# Tuning an antibody against a plant prolyl 4-hydroxylase

A loop proline, with a lysine on one side and two histidines on the other, marks the site studied here on the Fe2OG dioxygenase domain of *Arabidopsis thaliana* prolyl 4-hydroxylase 1. The binder is an antibody Fv. Every structure and binding outcome below comes from computation rather than experiment.

Target: NGELIQVLRYEPQQFYKPHHDYFADTFNLKRGGQRVATMLMYLTDDVEGGETYFPLAGDGDCTCGGKIMKGISVKPTKGDAVLFWSMGLDGQSDPRSIHGGCEVLSGEKWSATKWMRQ

Starting design: VH: QVQLQQPGAELVKPGASVKLSCKASGYTSSSSSMHWVKQRPGHGLEWIGEINPYNGKTNYNEKIQKKATLTADKSSSTAFMQLSSLTSEDSAVYYCARSDFFDEMAVWGAGTTVTVSS VL: DILLTQSPAILSVSPGERVSFSCRASQSIIALLHWYQQRTNGSPRLLIKYARRLESGIPSRFSGSGSGTDFTLSINSVESEDIANYYCQQTHGDRYTFGSGTKLEIK

A model of the two together, with the target as the first chain:
Amino acid sequence: NGELIQVLRYEPQQFYKPHHDYFADTFNLKRGGQRVATMLMYLTDDVEGGETYFPLAGDGDCTCGGKIMKGISVKPTKGDAVLFWSMGLDGQSDPRSIHGGCEVLSGEKWSATKWMRQ
Amino acid sequence: QVQLQQPGAELVKPGASVKLSCKASGYTSSSSSMHWVKQRPGHGLEWIGEINPYNGKTNYNEKIQKKATLTADKSSSTAFMQLSSLTSEDSAVYYCARSDFFDEMAVWGAGTTVTVSS
Amino acid sequence: DILLTQSPAILSVSPGERVSFSCRASQSIIALLHWYQQRTNGSPRLLIKYARRLESGIPSRFSGSGSGTDFTLSINSVESEDIANYYCQQTHGDRYTFGSGTKLEIK
Repeated sequence: NGELIQVLRYEPQQFYKPHHDYFADTFNLKRGGQRVATMLMYLTDDVEGGETYFPLAGDGDCTCGGKIMKGISVKPTKGDAVLFWSMGLDGQSDPRSIHGGCEVLSGEKWSATKWMRQ
Repeated sequence: QVQLQQPGAELVKPGASVKLSCKASGYTSSSSSMHWVKQRPGHGLEWIGEINPYNGKTNYNEKIQKKATLTADKSSSTAFMQLSSLTSEDSAVYYCARSDFFDEMAVWGAGTTVTVSS
Repeated sequence: DILLTQSPAILSVSPGERVSFSCRASQSIIALLHWYQQRTNGSPRLLIKYARRLESGIPSRFSGSGSGTDFTLSINSVESEDIANYYCQQTHGDRYTFGSGTKLEIK
């Protein structure tokens, strides 16, 4: 069971601050259950910045919008996808999938997101 | 290195308005948000709201929406908060604080002490 | 709004002791919780972000843990410079909120 695909366009200087896809409210839970996984698909190339950043998914260094950060980041490459799980094996939220969209420094980032529910 | 400069004190009469400033030194990017935080004597911290100085977008604590108005002047790297219809309950220290992408309120001003004379 | 309740209001410990601060959220905030220190007459100072990430420049005696609704800040060996108020803050909701605070005192 899944939600409709959301297409997002990021222009230079746009970003999305860290968040988690797991619902905490009863309204969304009643409408289709909890989100289990997210597939993020990159639709364009030639973007500087615009990484998808996971601050709790690792302890190494990565680049996010021109800054060096601790965690893991994924560069937006056309045709690539990132699959991550909002629900852990115990059925609870998994903090490791907290993520954000790093600032786009140049180019135009298009992405498509599919949220998968229980 | 970013620093935030605030005036030390403001003395105002009940019923009046005051406009507080917070000047950032250093780079201001589209990913920066300027937050305002109230602290009454002997009390904790209360988030008032935030403004993105690049695009002017604001987000307010619902309880104070009519009390405070946030603006910014990108050319001078200065954020402003106007407090209106002042009462003794508005006597407090008001901090500005900057969050960048992934660095929640990492830089704080020294605060402006507002005293509403009875 | 998401309510953050800190307990106890006051902690009194001897130098060198381990101390823990509690923050409980009224609903799950996953790990979108951050900790601040505020010394007397000072501005707040970011200590921990995302429940467990130590901010650059913060001594390693500070640590954070927890997820969901229950969070803990710990100092493994308290020093006199740690006398301060400690606040948790969440960024999961549309509007940020701070906890009520816990004051650390040295006996």

The prefixes H: and L: mark the binder's heavy and light chains, and target residues carry no prefix. Numbering is sequential along each chain.

At the start, H:F101 and H:F102 in CDR-H3 lie against that proline, P18. CDR-H1 reaches Q13, F15 and E103, while the light chain covers the loops around H20, L56 and P95. This design is the first running best.

## Trial 1: H:S30T/H:F101V/H:F102L

With these swaps installed, the binder is predicted to prove equivalent. H:V101 only grazes F15 and C64, where phenylalanine spread across F15 to P18 and G100 to C102. H:L102 keeps Y53 and M69 but loses P18 and C64. H:T30 hydrogen-bonds to Q13 and releases E103. The contacts do not explain why these losses cost so little. The running best stands.

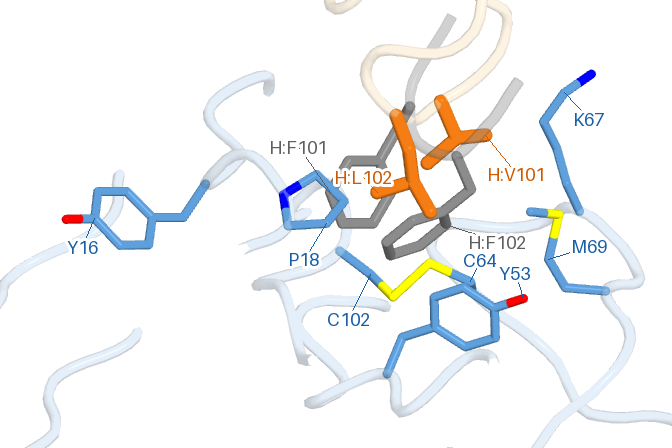
H:F101V and H:F102L near P18, Y53, C64 and M69, with old side chains gray, new ones orange and target residues blue. In every panel, a dashed line is a polar contact in that particular model; the text follows the consensus of the predictions, so the two can differ.

## Trial 2: H:S30G/H:F101K/L:A31K

Per the model, binding after these swaps moves neither up nor down. H:G30 gives up serine's hydrogen bonds to Q13 and E103. H:K101 trades broad aromatic packing for contact with K67, a hydrogen bond to the G65 backbone and a salt bridge with E103. L:K31 reaches L56 as well as P95. Gains and losses may cancel, and the swaps are dropped.

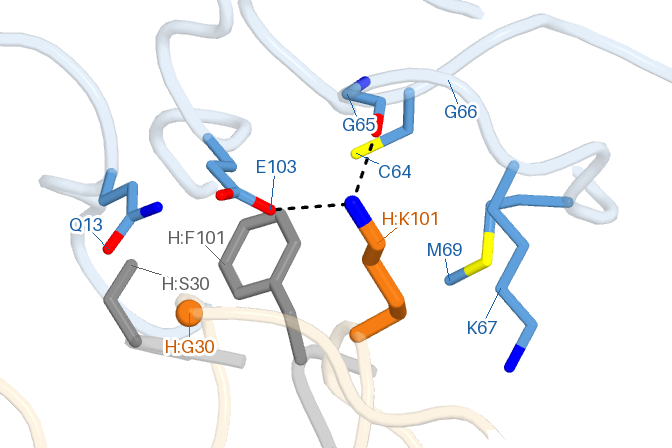
H:F101K and H:S30G with Q13, G65, K67 and E103.

## Trial 3: L:I30T/L:L32Q/L:R52Y

The model output for this variant is essentially unaltered binding. L:I30 touches H20, Y22, S93, P95 and I98, whereas threonine retains only H20. L:Q32 merely brushes H19 and I98, against which leucine rested. L:Y52 stays beside L56 without arginine's hydrogen bond to its backbone. The thinner contacts leave the tie unexplained, and nothing is carried forward.

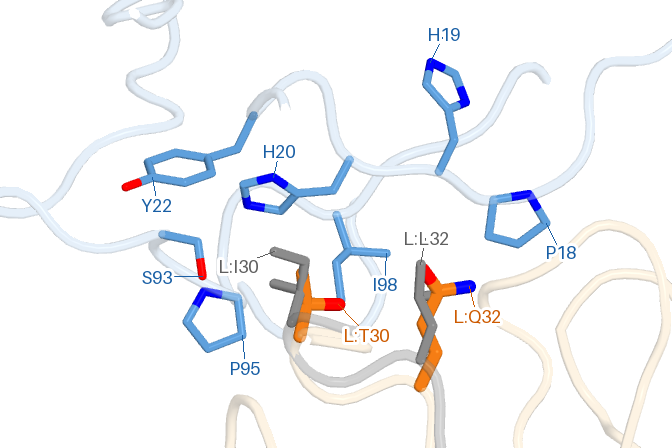
L:I30T and L:L32Q beside H19, H20, P95 and I98.

## Trial 4: H:S30T/H:F101I/L:R52T

Predicted affinity following these swaps is maintained. H:T30 keeps contact with Q13 and the hydrogen bond to E103, H:I101 rests on F15 alone, and L:T52 scarcely reaches L56. Together with trials 1 and 2, this suggests that the H:F101 ring contributes less than its footprint implies. The running best is unchanged.

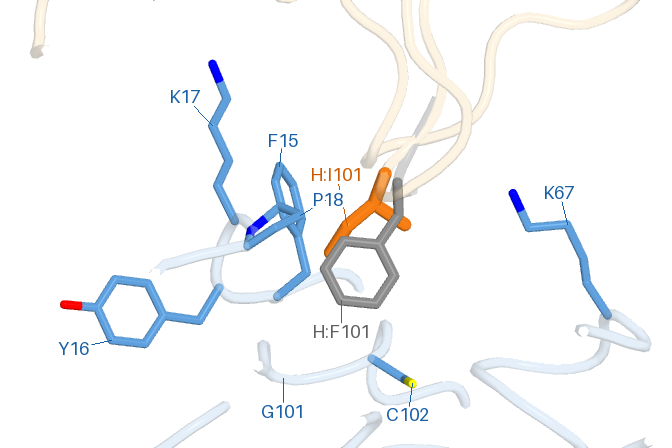
H:F101I with F15, Y16, K17 and P18.

## Trial 5: L:R52T

The L:R52T variant is expected to bind the target about as well as the running best. Arginine lies along L56 and hydrogen-bonds to its backbone, while the shorter threonine makes only glancing contact. Because the swap comes alone, we can infer that those interactions are dispensable in this background. Arginine is retained.

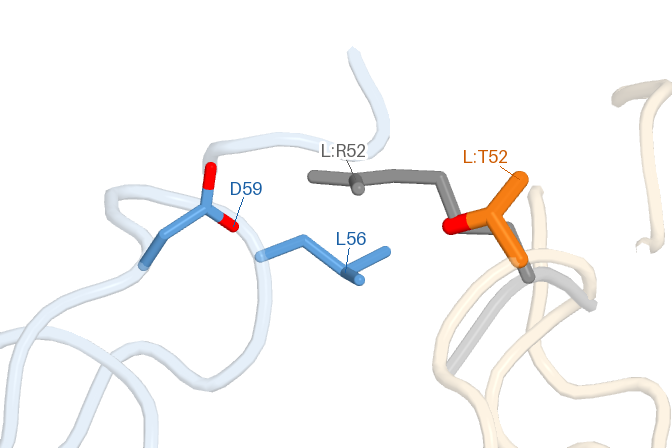
L:R52T beside L56 and D59.

## Trial 6: H:Y54S/L:L32F

With this pair, the modelled complex seems more tightly bound. In CDR-L1, L:F32 keeps leucine's contacts with H19 and I98 and adds P18 and H20. In CDR-H2, H:S54 abandons tyrosine's packing and hydrogen bond with Q13. L:Y96 also loses its bond to K17.

A flat aromatic ring plausibly suits a surface of proline and histidine rings, although neither swap is tested alone. Both enter the running best.

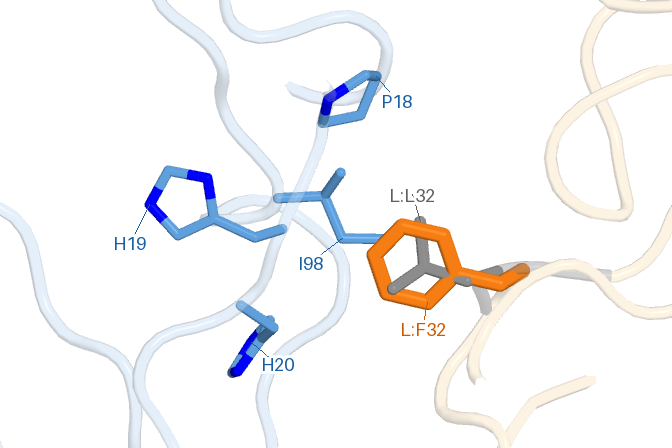
L:L32F among P18, H19, H20 and I98.

## Trial 7: H:F101V

With H:F101V installed, the binder is predicted to prove superior. In the running best, H:F101 now rests only against C102, and valine just skims P18. No substantial new contact explains the gain; perhaps the bulky ring has become awkward to accommodate. The same swap was part of a tie in trial 1, so its effect may depend on the surrounding sequence. H:V101 is carried forward.

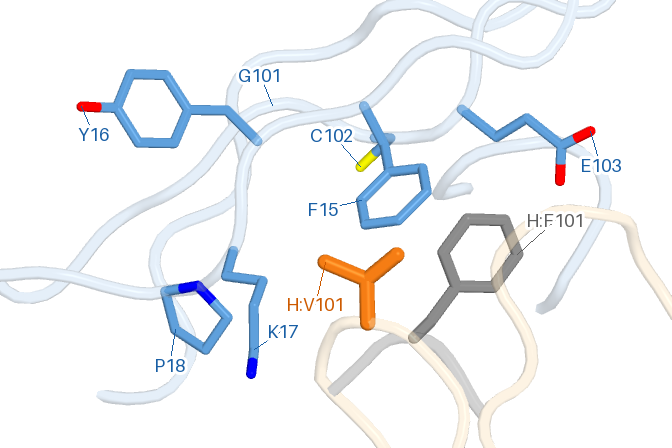
H:F101V with F15, P18 and C102.

## Trial 8: H:N52L/L:Y50V

Per the model, binding after these swaps moves sharply downward. L:Y50 covers P55 and L56, but valine reaches only L56. H:L52 loses asparagine's faint contact with F15. Elsewhere, the salt bridge from H:E50 to K17 breaks, H:F102 leaves C64 and L:F32 leaves H20. Such scattered losses suggest a shift in how the Fv sits, which either swap could cause. Both are discarded.

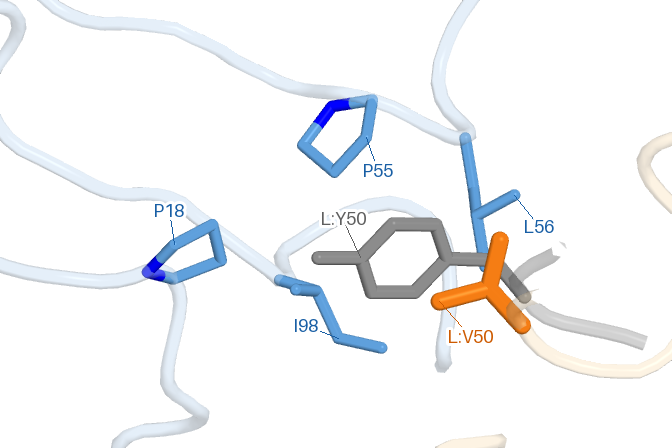
L:Y50V with P18, P55, L56 and I98.

## Trial 9: L:F32Y

The model output for L:F32Y is greatly impaired binding. Tyrosine still lies against P18, H19 and I98, and it adds hydrogen bonds to the H19 and H20 backbone. However, packing against H20 disappears, and L:I30 loses I98.

The only chemical difference is a hydroxyl, which may displace the ring or cost more to strip of water than its bonds repay. Extra hydrogen bonds need not improve an interface. L:F32 stays.

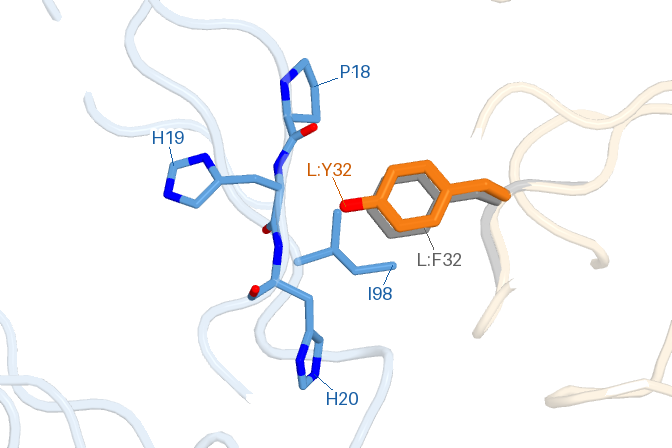
L:F32Y among P18, H19, H20 and I98.

## Trial 10: H:F102L/L:R52T

Computed affinity following these swaps decreases. H:L102 holds P18 and Y53 but loses the ring's reach to C64 and G100. L:T52 forfeits arginine's hold on L56 and a salt bridge with D59, which the starting design lacked. Both swaps appeared in earlier ties, so tolerance seems not to transfer reliably between backgrounds. Their shares of the loss are unknown, and neither is kept.

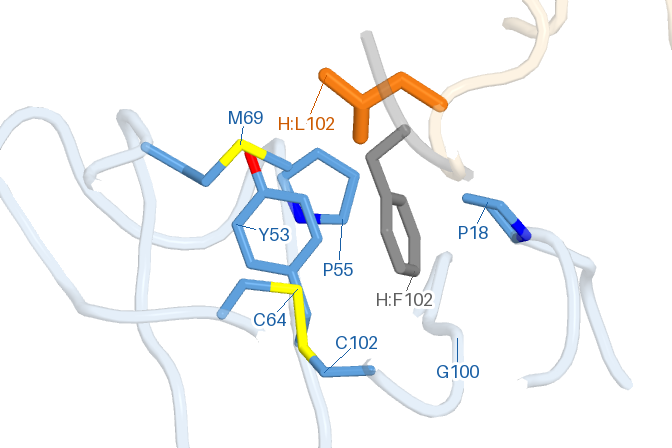
H:F102L with P18, Y53, C64 and G100.

## Trial 11: H:S30T

The H:S30T variant is expected to bind the target less well. Serine touches Q13 and hydrogen-bonds to E103. Threonine remains against Q13 and bonds to its backbone, leaving E103. The added methyl may steer the hydroxyl away from a more valuable, charged partner, although threonine kept that bond in the different setting of trial 4. The swap is dropped.

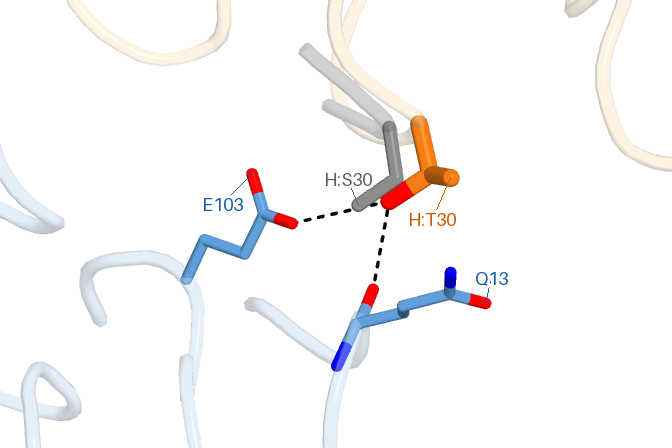
H:S30T with Q13 and E103.

## Trial 12: H:F102Y/L:F32K

With this pair, the modelled complex seems far more loosely bound. L:K32 hydrogen-bonds to the P18 backbone but surrenders the ring's packing across P18, H19, H20 and I98. H:Y102 gains M69 and a hydrogen bond to Y53 while losing C64 and G100. A flexible, charged side chain is probably a poor substitute for L:F32, though the tyrosine may also contribute. The running best keeps both phenylalanines.

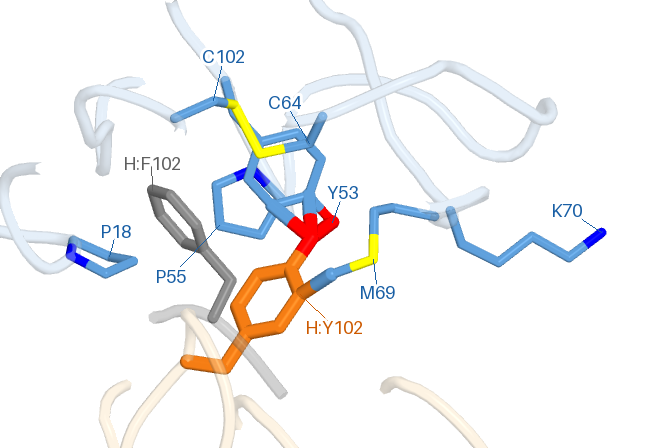
H:F102Y with P18, Y53, C64 and M69.

## Trial 13: H:F102Y/L:A31D

With these swaps installed, the binder is predicted to prove markedly inferior. H:Y102 retains phenylalanine's contacts, adding M69 and a hydrogen bond to the G101 backbone. L:D31 touches I98 as well as P95, but its neighbour L:I30 loses S93, P95 and I98.

A carboxylate beside nonpolar residues may unsettle CDR-L1. H:F102Y is also common to this decline and the previous one, so neither swap can be cleared. Both are discarded.

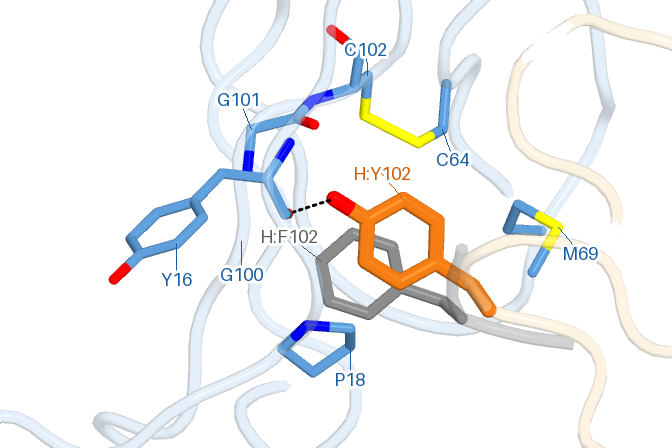
H:F102Y with P18, C64, M69, G100 and G101.

## Trial 14: H:S29N/H:S30H/L:S28T

Per the model, binding after these swaps moves upward. Where serine hardly reached E103, H:N29 hydrogen-bonds to it and to the G65 backbone, and leans on K67. H:H30 preserves serine's interactions with Q13 and E103, adding packing and a bond from its own backbone to E103. H:Y27 gains a backbone hydrogen bond to K67. L:T28 brushes A24, where serine had no lasting contact.

The richer polar network around E103 is the likeliest cause, though no swap is isolated. All three are kept.

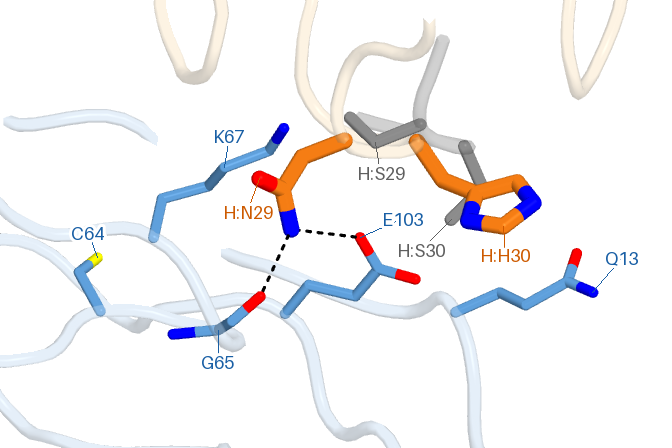
H:S30H and H:S29N with Q13, G65, K67 and E103.

## The resulting design

The overall best carries H:S29N/H:S30H/H:Y54S/H:F101V/L:S28T/L:L32F. It is predicted to bind far better than the start, and its interface is modelled with confidence.

Final design: VH: QVQLQQPGAELVKPGASVKLSCKASGYTNHSSSMHWVKQRPGHGLEWIGEINPSNGKTNYNEKIQKKATLTADKSSSTAFMQLSSLTSEDSAVYYCARSDVFDEMAVWGAGTTVTVSS VL: DILLTQSPAILSVSPGERVSFSCRASQTIIAFLHWYQQRTNGSPRLLIKYARRLESGIPSRFSGSGSGTDFTLSINSVESEDIANYYCQQTHGDRYTFGSGTKLEIK

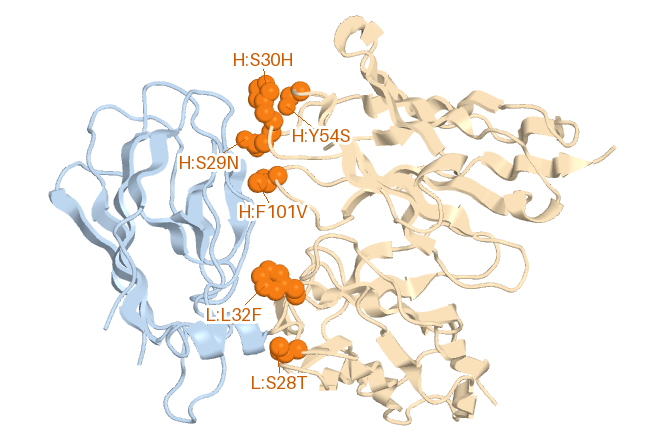
The whole final complex, with the target pale blue, the binder pale orange and side chains that differ from the start as orange spheres.

## What this target wants from a binder

The predictions favor aromatic packing around P18. Phenylalanine is the preferred side chain tested at L:32, spanning P18, H19, H20 and I98. H:F102, against K17, P18 and C64, and L:Y50, against P55, L56 and I98, also appear worth preserving, though they were changed only alongside other residues. At H:101, the smaller valine is favored over phenylalanine once H:Y54S/L:L32F is present.

Around this core, the predictions favor polar partners. H:N29 and H:H30 supply hydrogen bonds to E103. The final model also pairs acidic H:E50 and H:D103 with K17, and basic L:R52 and L:R53 with D59, although those salt bridges were not tested individually.

The clearest swaps to avoid in the improved background are L:F32Y and H:S30T. Combined swaps also argue against lysine at L:32, aspartate at L:31, tyrosine at H:102 and smaller side chains at H:102 or L:50. Added hydrogen bonds accompany better predicted binding near E103, but in the core the predictions favor keeping the phenylalanine rings.